Engineer: What surface does this 64-residue minibinder cover on its target, the bacterial bacillithiol system redox-active protein YtxJ?

Target sequence: MGIFDRFKSNHESTKQEKGGQTKAVISMPWAVLIRPDQINDLLNQSHEQTVLVFKHSTRCIISSMVLRALESNADQLSGLGNWYYLDLIANRACSNQVAQQLGVIHQSPQLIILKDGAVVWEASHQSISPETILAVLTSE

Starting binder: SDEPYEGVNINMLEWDGLDERSLEALLRVARRKLRRERDPYERRMLRLFIEVVEDRLAEVRAAQ

Here is the predicted structure of the unmutated complex.
Amino acid sequence: MGIFDRFKSNHESTKQEKGGQTKAVISMPWAVLIRPDQINDLLNQSHEQTVLVFKHSTRCIISSMVLRALESNADQLSGLGNWYYLDLIANRACSNQVAQQLGVIHQSPQLIILKDGAVVWEASHQSISPETILAVLTSE
Amino acid sequence: SDEPYEGVNINMLEWDGLDERSLEALLRVARRKLRRERDPYERRMLRLFIEVVEDRLAEVRAAQ
Repeated sequence: MGIFDRFKSNHESTKQEKGGQTKAVISMPWAVLIRPDQINDLLNQSHEQTVLVFKHSTRCIISSMVLRALESNADQLSGLGNWYYLDLIANRACSNQVAQQLGVIHQSPQLIILKDGAVVWEASHQSISPETILAVLTSE
Repeated sequence: SDEPYEGVNINMLEWDGLDERSLEALLRVARRKLRRERDPYERRMLRLFIEVVEDRLAEVRAAQ
């Protein structure tokens, strides 16, 4: 099951919403991080735009909960920088290289924020929240 | 007399091996906990948990 299958389909299990008047849904603009050689590209990008790397485990229920929280707040989060999604299960080599090259302890889920070629913040599990991300990125 | 999953730490749960009956049991337990929970943060976490389990349950049912 590929990462893009989930992002292309909102939820195949919930094709209908109630007939209410819903606003247009802003989606998270996920790019994918799948290869170790992309990490230098992300660090280079971080000199011009904030880069946010979300490491997701498709096996972990808490990781799914955090992903849902991020996607439910895309209107506030999507414009904060370049968002990357790393599927830890499908891309173990890339996940290992992120930990080694960026000097972070591997956690699942984990959010890593890059600016000016360096990690400026990281958090894991329930510490990853839309509120905390906004506070970190708008208080600089 | 506890339901399956009554005392389980939801932060440690994985999707693997959770069939339709297990997902239904998780929802019953989570909904019961939500009815009694007063802390706003814990209520938010329980609602997120219920949402992702509901989505997974629908996927499992559609795959049959």

Analyst: It covers the target's loop around Arg59, the following helix from Ile61 to Ala69, and Gln126 in another loop, using one of its own loops and its second helix. These structures and binding effects are model predictions, and experiments might show something different.

Engineer: Binder Glu14 lies against target Arg59, and binder Val52 against target Ser64, Met65 and Arg68. Does changing Glu14 to Gln and Val52 to Trp make the binder less effective?

Analyst: Yes, far less effective in the prediction. No dependable binding arrangement emerges. Tryptophan may be too bulky for valine's space, but the two changes can't be separated.

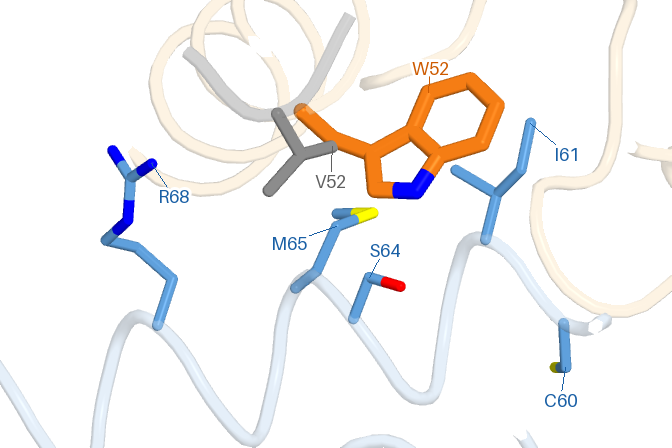
Val52 to Trp, overlaid on the earlier pose, with the old side chain gray, the new one orange, and target Cys60, Ile61, Ser64, Met65 and Arg68 blue. Here and below, any dashes link polar atoms that lie close in one sampled model; only those that persist from model to model count as bonds in the text.

Engineer: Binder Leu13 touches target Ile61 and shares a backbone hydrogen bond with it, while binder Tyr41 grazes target Gln126. Might Leu13 to Glu with Tyr41 to Gln bind more poorly?

Analyst: Yes, much poorer binding is expected, with no clear placement on the target. A charge beside nonpolar Ile61 could be costly, though losing the tyrosine may also matter.

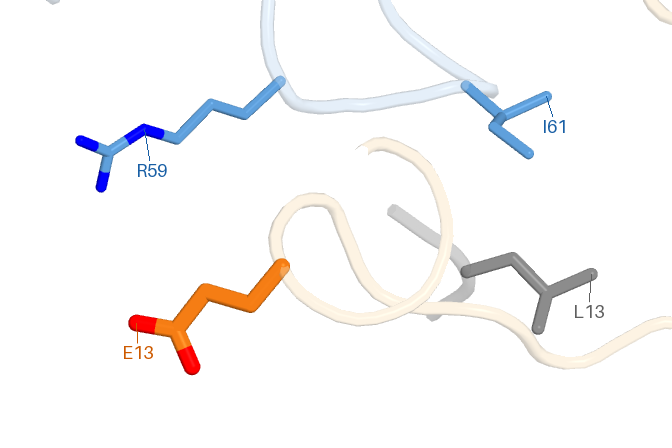
Leu13 to Glu, overlaid on the earlier pose, with target Arg59 and Ile61.

Engineer: Binder Phe49 rests on target Ile61 and Met65. Would Phe49 to Ile bind less well than the reference, our best design so far?

Analyst: Yes, far less well, as modelled. Ile49 reaches only Met65. Binder Ile10 picks up target Ile61, but binder Val52 loses Met65. The flat ring probably spans this greasy patch as a shorter, branched side chain cannot.

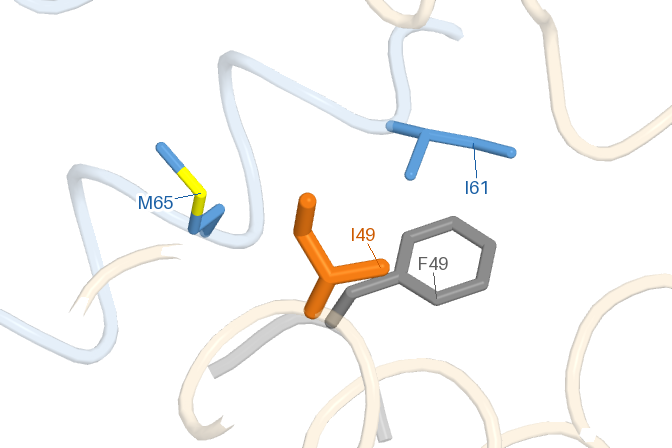
Phe49 to Ile, with target Ile61 and Met65.

Engineer: Binder Trp15 lies against target Arg59, Ile61 and Ser64, hydrogen bonding to Ser64 and, backbone to backbone, to Arg59. Does Trp15 to Leu, with Phe49 to Met, improve binding, or is it a liability?

Analyst: It's a large predicted liability, leaving the binder's position uncertain. Both rings disappear, and leucine lacks tryptophan's side-chain hydrogen bond donor. Either change could be responsible.

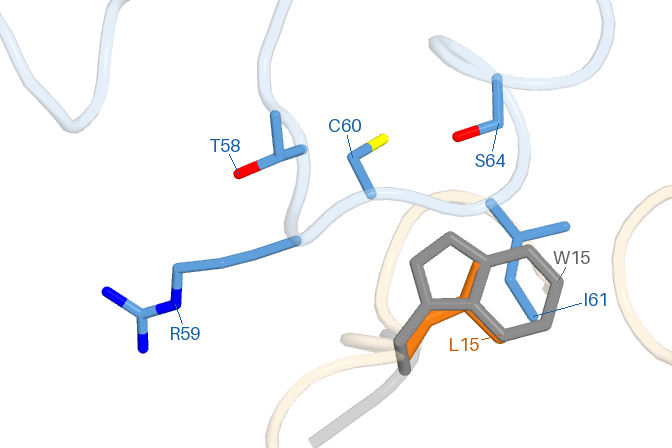
Trp15 to Leu, with target Thr58, Arg59, Cys60, Ile61 and Ser64.

Engineer: Binder Met45 touches target Gln126, and binder Leu48 touches target Met65, Arg68 and Ala69. With Met45 to Lys and Leu48 to Glu, is the variant going to bind worse?

Analyst: Yes, it's predicted to be much worse. Lys45 still meets Gln126, but Glu48 only brushes Met65 and Ala69, and binder Asn11 loses its hydrogen bond to Gln126. Charges probably suit this largely nonpolar face poorly, even with Arg68 nearby.

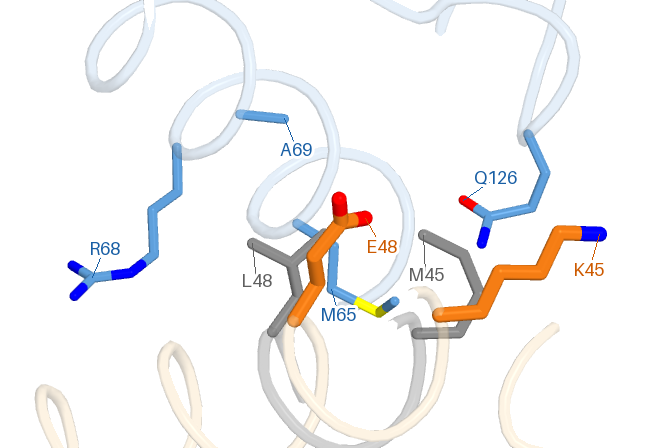
Leu48 to Glu and Met45 to Lys, with target Met65, Arg68, Ala69 and Gln126.

Engineer: Binder Val8 has no lasting target contact, and binder Glu14 leans on target Arg59. Do Val8 to Met and Glu14 to Ser weaken or strengthen the association?

Analyst: They strengthen it in the prediction, and this variant becomes the reference. Ser14 hydrogen bonds to Arg59's backbone, and binder Asp16 now touches that arginine. Met8 stays unengaged. A small hydroxyl may let the loop fit closer, though serine's effect isn't isolated.

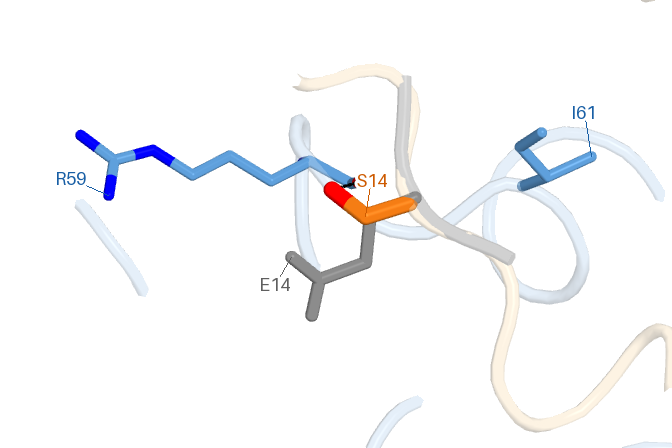
Glu14 to Ser, with target Arg59 and Ile61.

Engineer: Take that Ser14, bonded to target Arg59, and binder Phe49, over target Ile61 and Met65. Do Ser14 to Asn and Phe49 to Tyr make the binder less effective?

Analyst: Yes, predicted binding falls sharply, and the model finds no reliable fit. Tyrosine may push a hydroxyl into a nonpolar patch, or asparagine may disturb the loop.

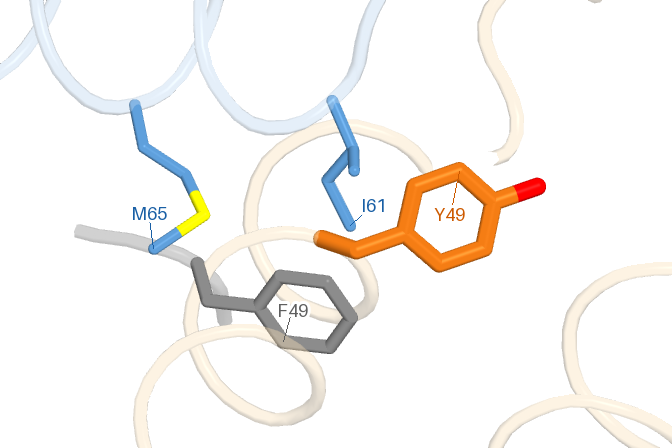
Phe49 to Tyr, with target Ile61 and Met65.

Engineer: Binder Asp16 touches target Arg59, and binder Val52 sits among target Ser64, Met65 and Arg68. Might Asp16 to Ile with Val52 to Ile bind more poorly?

Analyst: Yes, far poorer binding is expected. Both isoleucines keep those neighbors, while binder Leu48 loses target Ala69. The contacts hardly explain such a drop. Crowding at position 52 is possible, as is a poor match between Ile16 and charged Arg59.

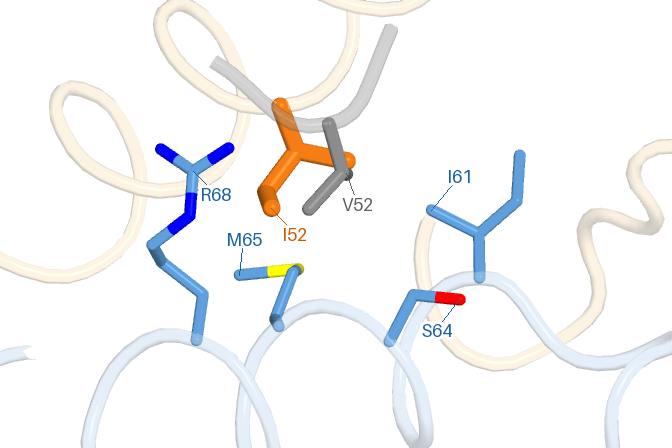
Val52 to Ile, with target Ile61, Ser64, Met65 and Arg68.

Engineer: Binder Asn11 hydrogen bonds to target Gln126. Would Asn11 to Phe bind less well than the reference?

Analyst: No, it's predicted to bind better, and becomes the reference. Phe11 rests on target Met65 and forms a backbone hydrogen bond with target Ile62. Binder Met12 gains contact with Ile62, binder Trp15 with target Cys60, and binder Asp16 forms a salt bridge with target Arg59. Binder Ile10 leaves Met65, and binder Leu13 keeps only its backbone bond to target Ile61. The ring seems to reseat the loop by covering nonpolar surface.

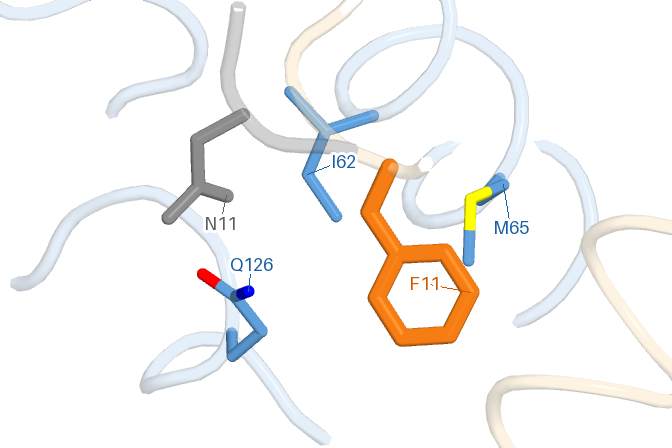
Asn11 to Phe, with the old binder overlaid on the new pose, and target Ile62, Met65 and Gln126.

Engineer: Binder Asp55 forms salt bridges with target Arg6 and Arg68. Does Asp55 to Thr improve binding, or is it a liability?

Analyst: Neither; it's computed to be about neutral, so the reference stays. Thr55 merely grazes Arg68. The bridges may add little because water competes for those charges.

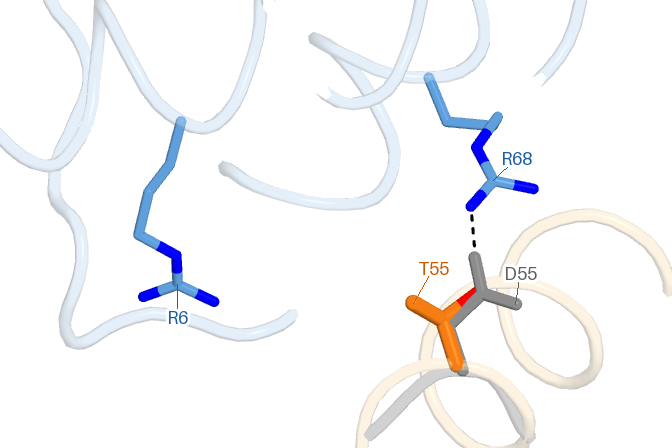
Asp55 to Thr, with target Arg6 and Arg68.

Engineer: Neither Met8 nor Glu54 of the binder stays in touch with the target. With Met8 to Arg and Glu54 to Gln, is it going to bind worse?

Analyst: No, about equally, by prediction. Neither replacement engages the target, which probably explains the tolerance. Binder Asp16 loses its salt bridge to target Arg59 without evident cost.

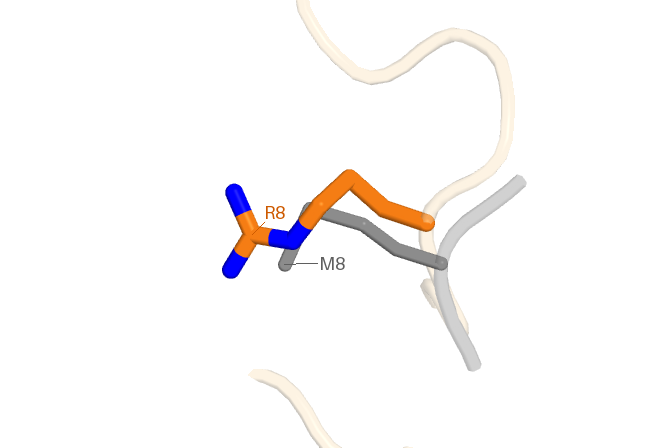
Met8 to Arg, with no target residue close enough to draw.

Engineer: Binder Leu13 has its backbone bond to target Ile61, and binder Leu48 covers target Met65, Arg68 and Ala69. Do Leu13 to Tyr and Leu48 to Met weaken or strengthen the association?

Analyst: They greatly weaken the modelled association. Both replacements keep those contacts, though binder Trp15 loses target Cys60. Tyrosine's bulk might shift the loop, but the contacts explain neither the size of the drop nor which change causes it.

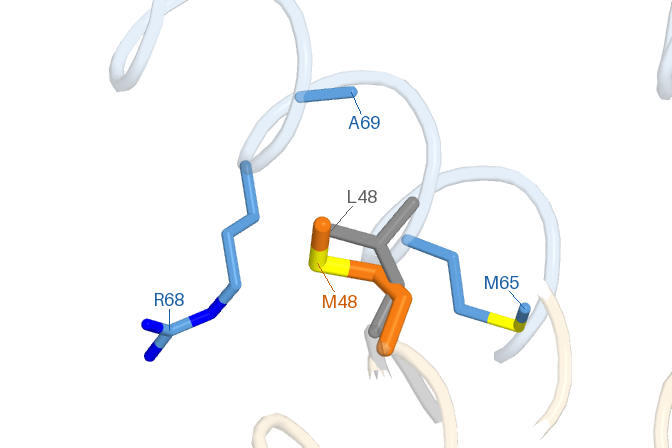
Leu48 to Met, with target Met65, Arg68 and Ala69.

Engineer: Binder Glu59 forms a salt bridge with target Arg6. Does Glu59 to Arg, together with Leu13 to Met beside target Ile61, make the binder less effective?

Analyst: No, it's predicted to be about equally effective. Met13 keeps the backbone bond, while the binder's new Arg59 has no stable partner. Flexible, nonpolar methionine appears to be an adequate stand-in for leucine here.

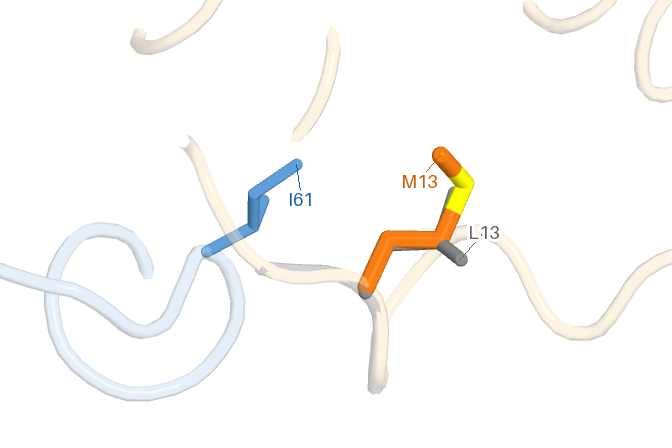
Leu13 to Met, with target Ile61.

Engineer: Binder Phe11 engages target Ile62 and Met65, and binder Asp16 pairs with target Arg59. Might Phe11 to Tyr with Asp16 to Ser bind more poorly?

Analyst: No, similar binding is expected. Tyr11 keeps both the backbone bond and the Met65 contact, while Ser16 lets go of Arg59. The ring seems to be what counts at position 11, and the salt bridge looks dispensable.

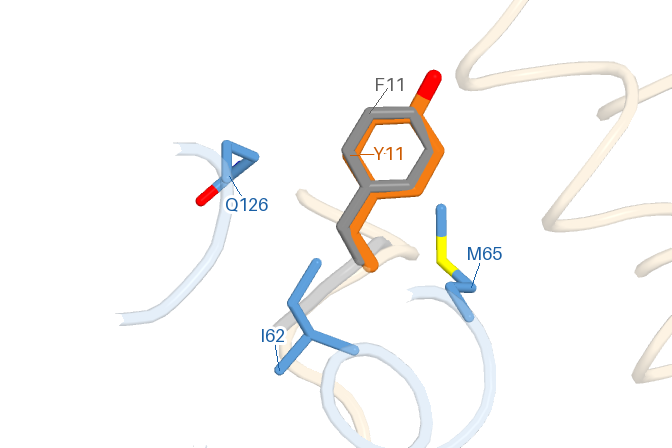
Phe11 to Tyr, with target Ile62, Met65 and Gln126.

Engineer: Binder Ile10 only skims target Ile61. Would Ile10 to Tyr bind less well than the reference?

Analyst: Yes, less well in the model. Tyr10 also just skims Ile61. Binder Leu13 regains side-on contact there, but binder Tyr41 loses a hydrogen bond to target Gln126's backbone. The larger residue may be unsettling its neighbors.

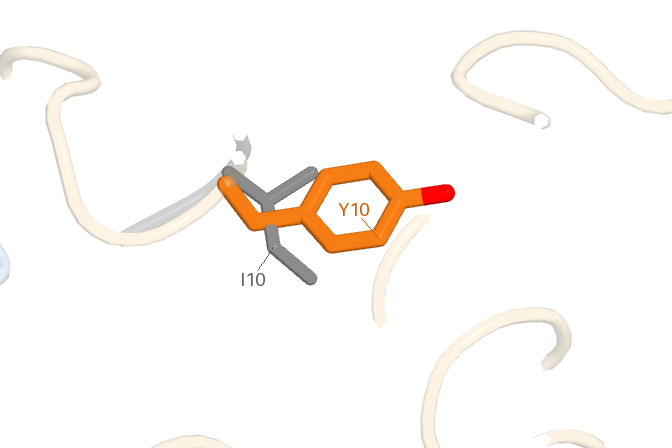
Ile10 to Tyr, with no target residue near enough to show.

Engineer: Binder Met45 now touches target Met65 and Gln126, and binder Glu59 pairs with target Arg6. Does Met45 to Leu with Glu59 to Leu improve binding, or is it a liability?

Analyst: Neither; the prediction is roughly neutral. Leu45 keeps both neighbors, probably because it offers similar nonpolar bulk. Leu59 gives up the bridge and just brushes target Met1.

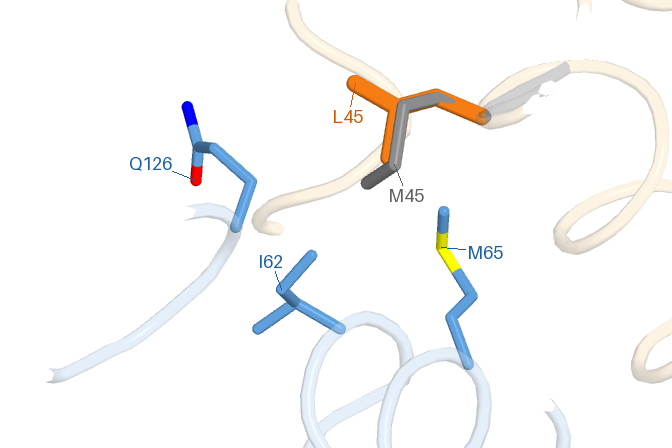
Met45 to Leu, with target Ile62, Met65 and Gln126.

Engineer: Binder Phe11 lies on target Met65 and bonds to target Ile62, which binder Met12 also touches. With Phe11 to Glu and Met12 to Leu, is it going to bind worse?

Analyst: Yes, worse, as computed. Glu11 turns to hydrogen bond with target Gln126, and Leu12 disengages. Binder Ile10 and Leu13 settle back against target Met65 and Ile61, respectively, while binder Trp15 loses target Cys60 and binder Tyr41 loses its Gln126 bond. This resembles the earlier Asn11 arrangement, suggesting the missing ring matters, though Leu12 may contribute.

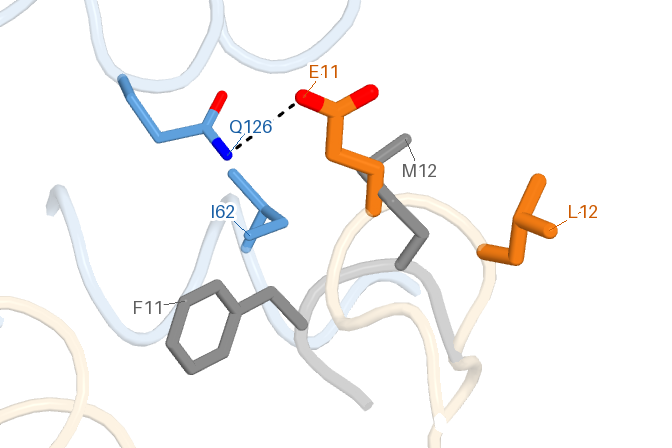
Phe11 to Glu and Met12 to Leu, with the old binder overlaid on the new pose, and target Ile62 and Gln126.

Engineer: Does binder Glu59 to Arg alone, replacing target Arg6's salt-bridge partner, weaken or strengthen the association?

Analyst: It's predicted to do neither. The new arginine makes no lasting target contact. If even reversing the charge is tolerated, this bridge is probably peripheral.

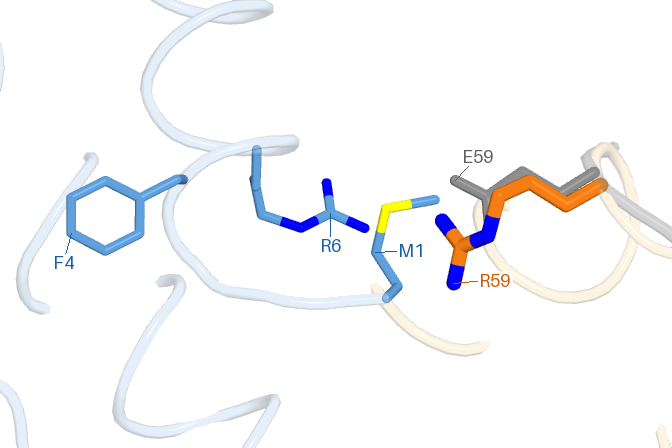
Glu59 to Arg, with target Met1, Phe4 and Arg6.

Engineer: Binder Leu48 meets target Met65, Arg68 and Ala69, and binder Asp55 pairs with target Arg6 and Arg68. Do Leu48 to Val and Asp55 to Ala make the binder less effective?

Analyst: No, about equally effective in the prediction. Val48 keeps Met65 and Arg68 but loses Ala69, and Ala55 disengages. A smaller branched side chain apparently covers enough at position 48.

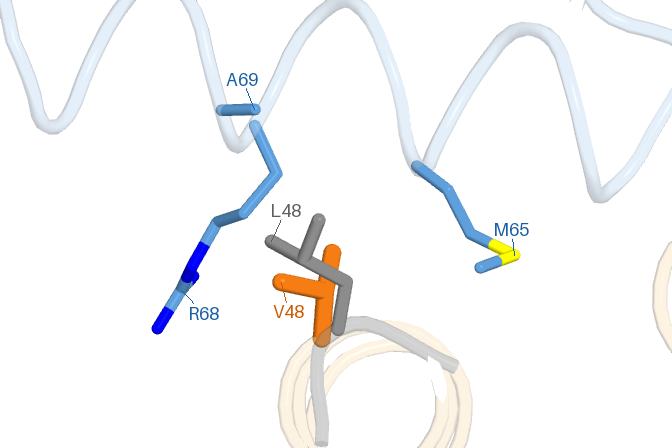
Leu48 to Val, with target Met65, Arg68 and Ala69.

Engineer: Which design comes out best overall?

Analyst: The one carrying Val8 to Met, Glu14 to Ser and Asn11 to Phe. It's predicted to bind far better than the start, with a well-defined interface.

Final binder: SDEPYEGMNIFMLSWDGLDERSLEALLRVARRKLRRERDPYERRMLRLFIEVVEDRLAEVRAAQ

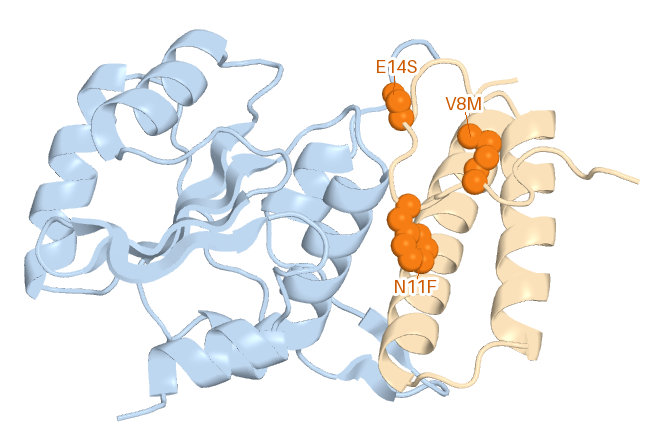
The whole final complex, with the target pale blue, the binder pale orange, and side chains that differ from the start as orange spheres.

Engineer: So what does this target want from a binder?

Analyst: The predictions favor a loop that hydrogen bonds to the backbone of target Arg59, Ile61 and Ile62, with nonpolar cover over target Ile61 and Met65. In the binder's loop, that means Phe or Tyr at 11, Leu or Met at 13, Ser at 14 and Trp at 15. On its helix, they favor Met or Leu at 45, Leu or Val at 48, Phe at 49 and Val at 52. Salt bridges from binder positions 16, 55 and 59 look individually optional.

The predictions disfavor Ile at 49 and Tyr at 10. They also caution against charges at 11, 13, 45 and 48, extra bulk at 13 or 52, Met at 48, Ile at 16, and other replacements for Trp15 or Phe49, although that evidence comes from paired changes and is less certain.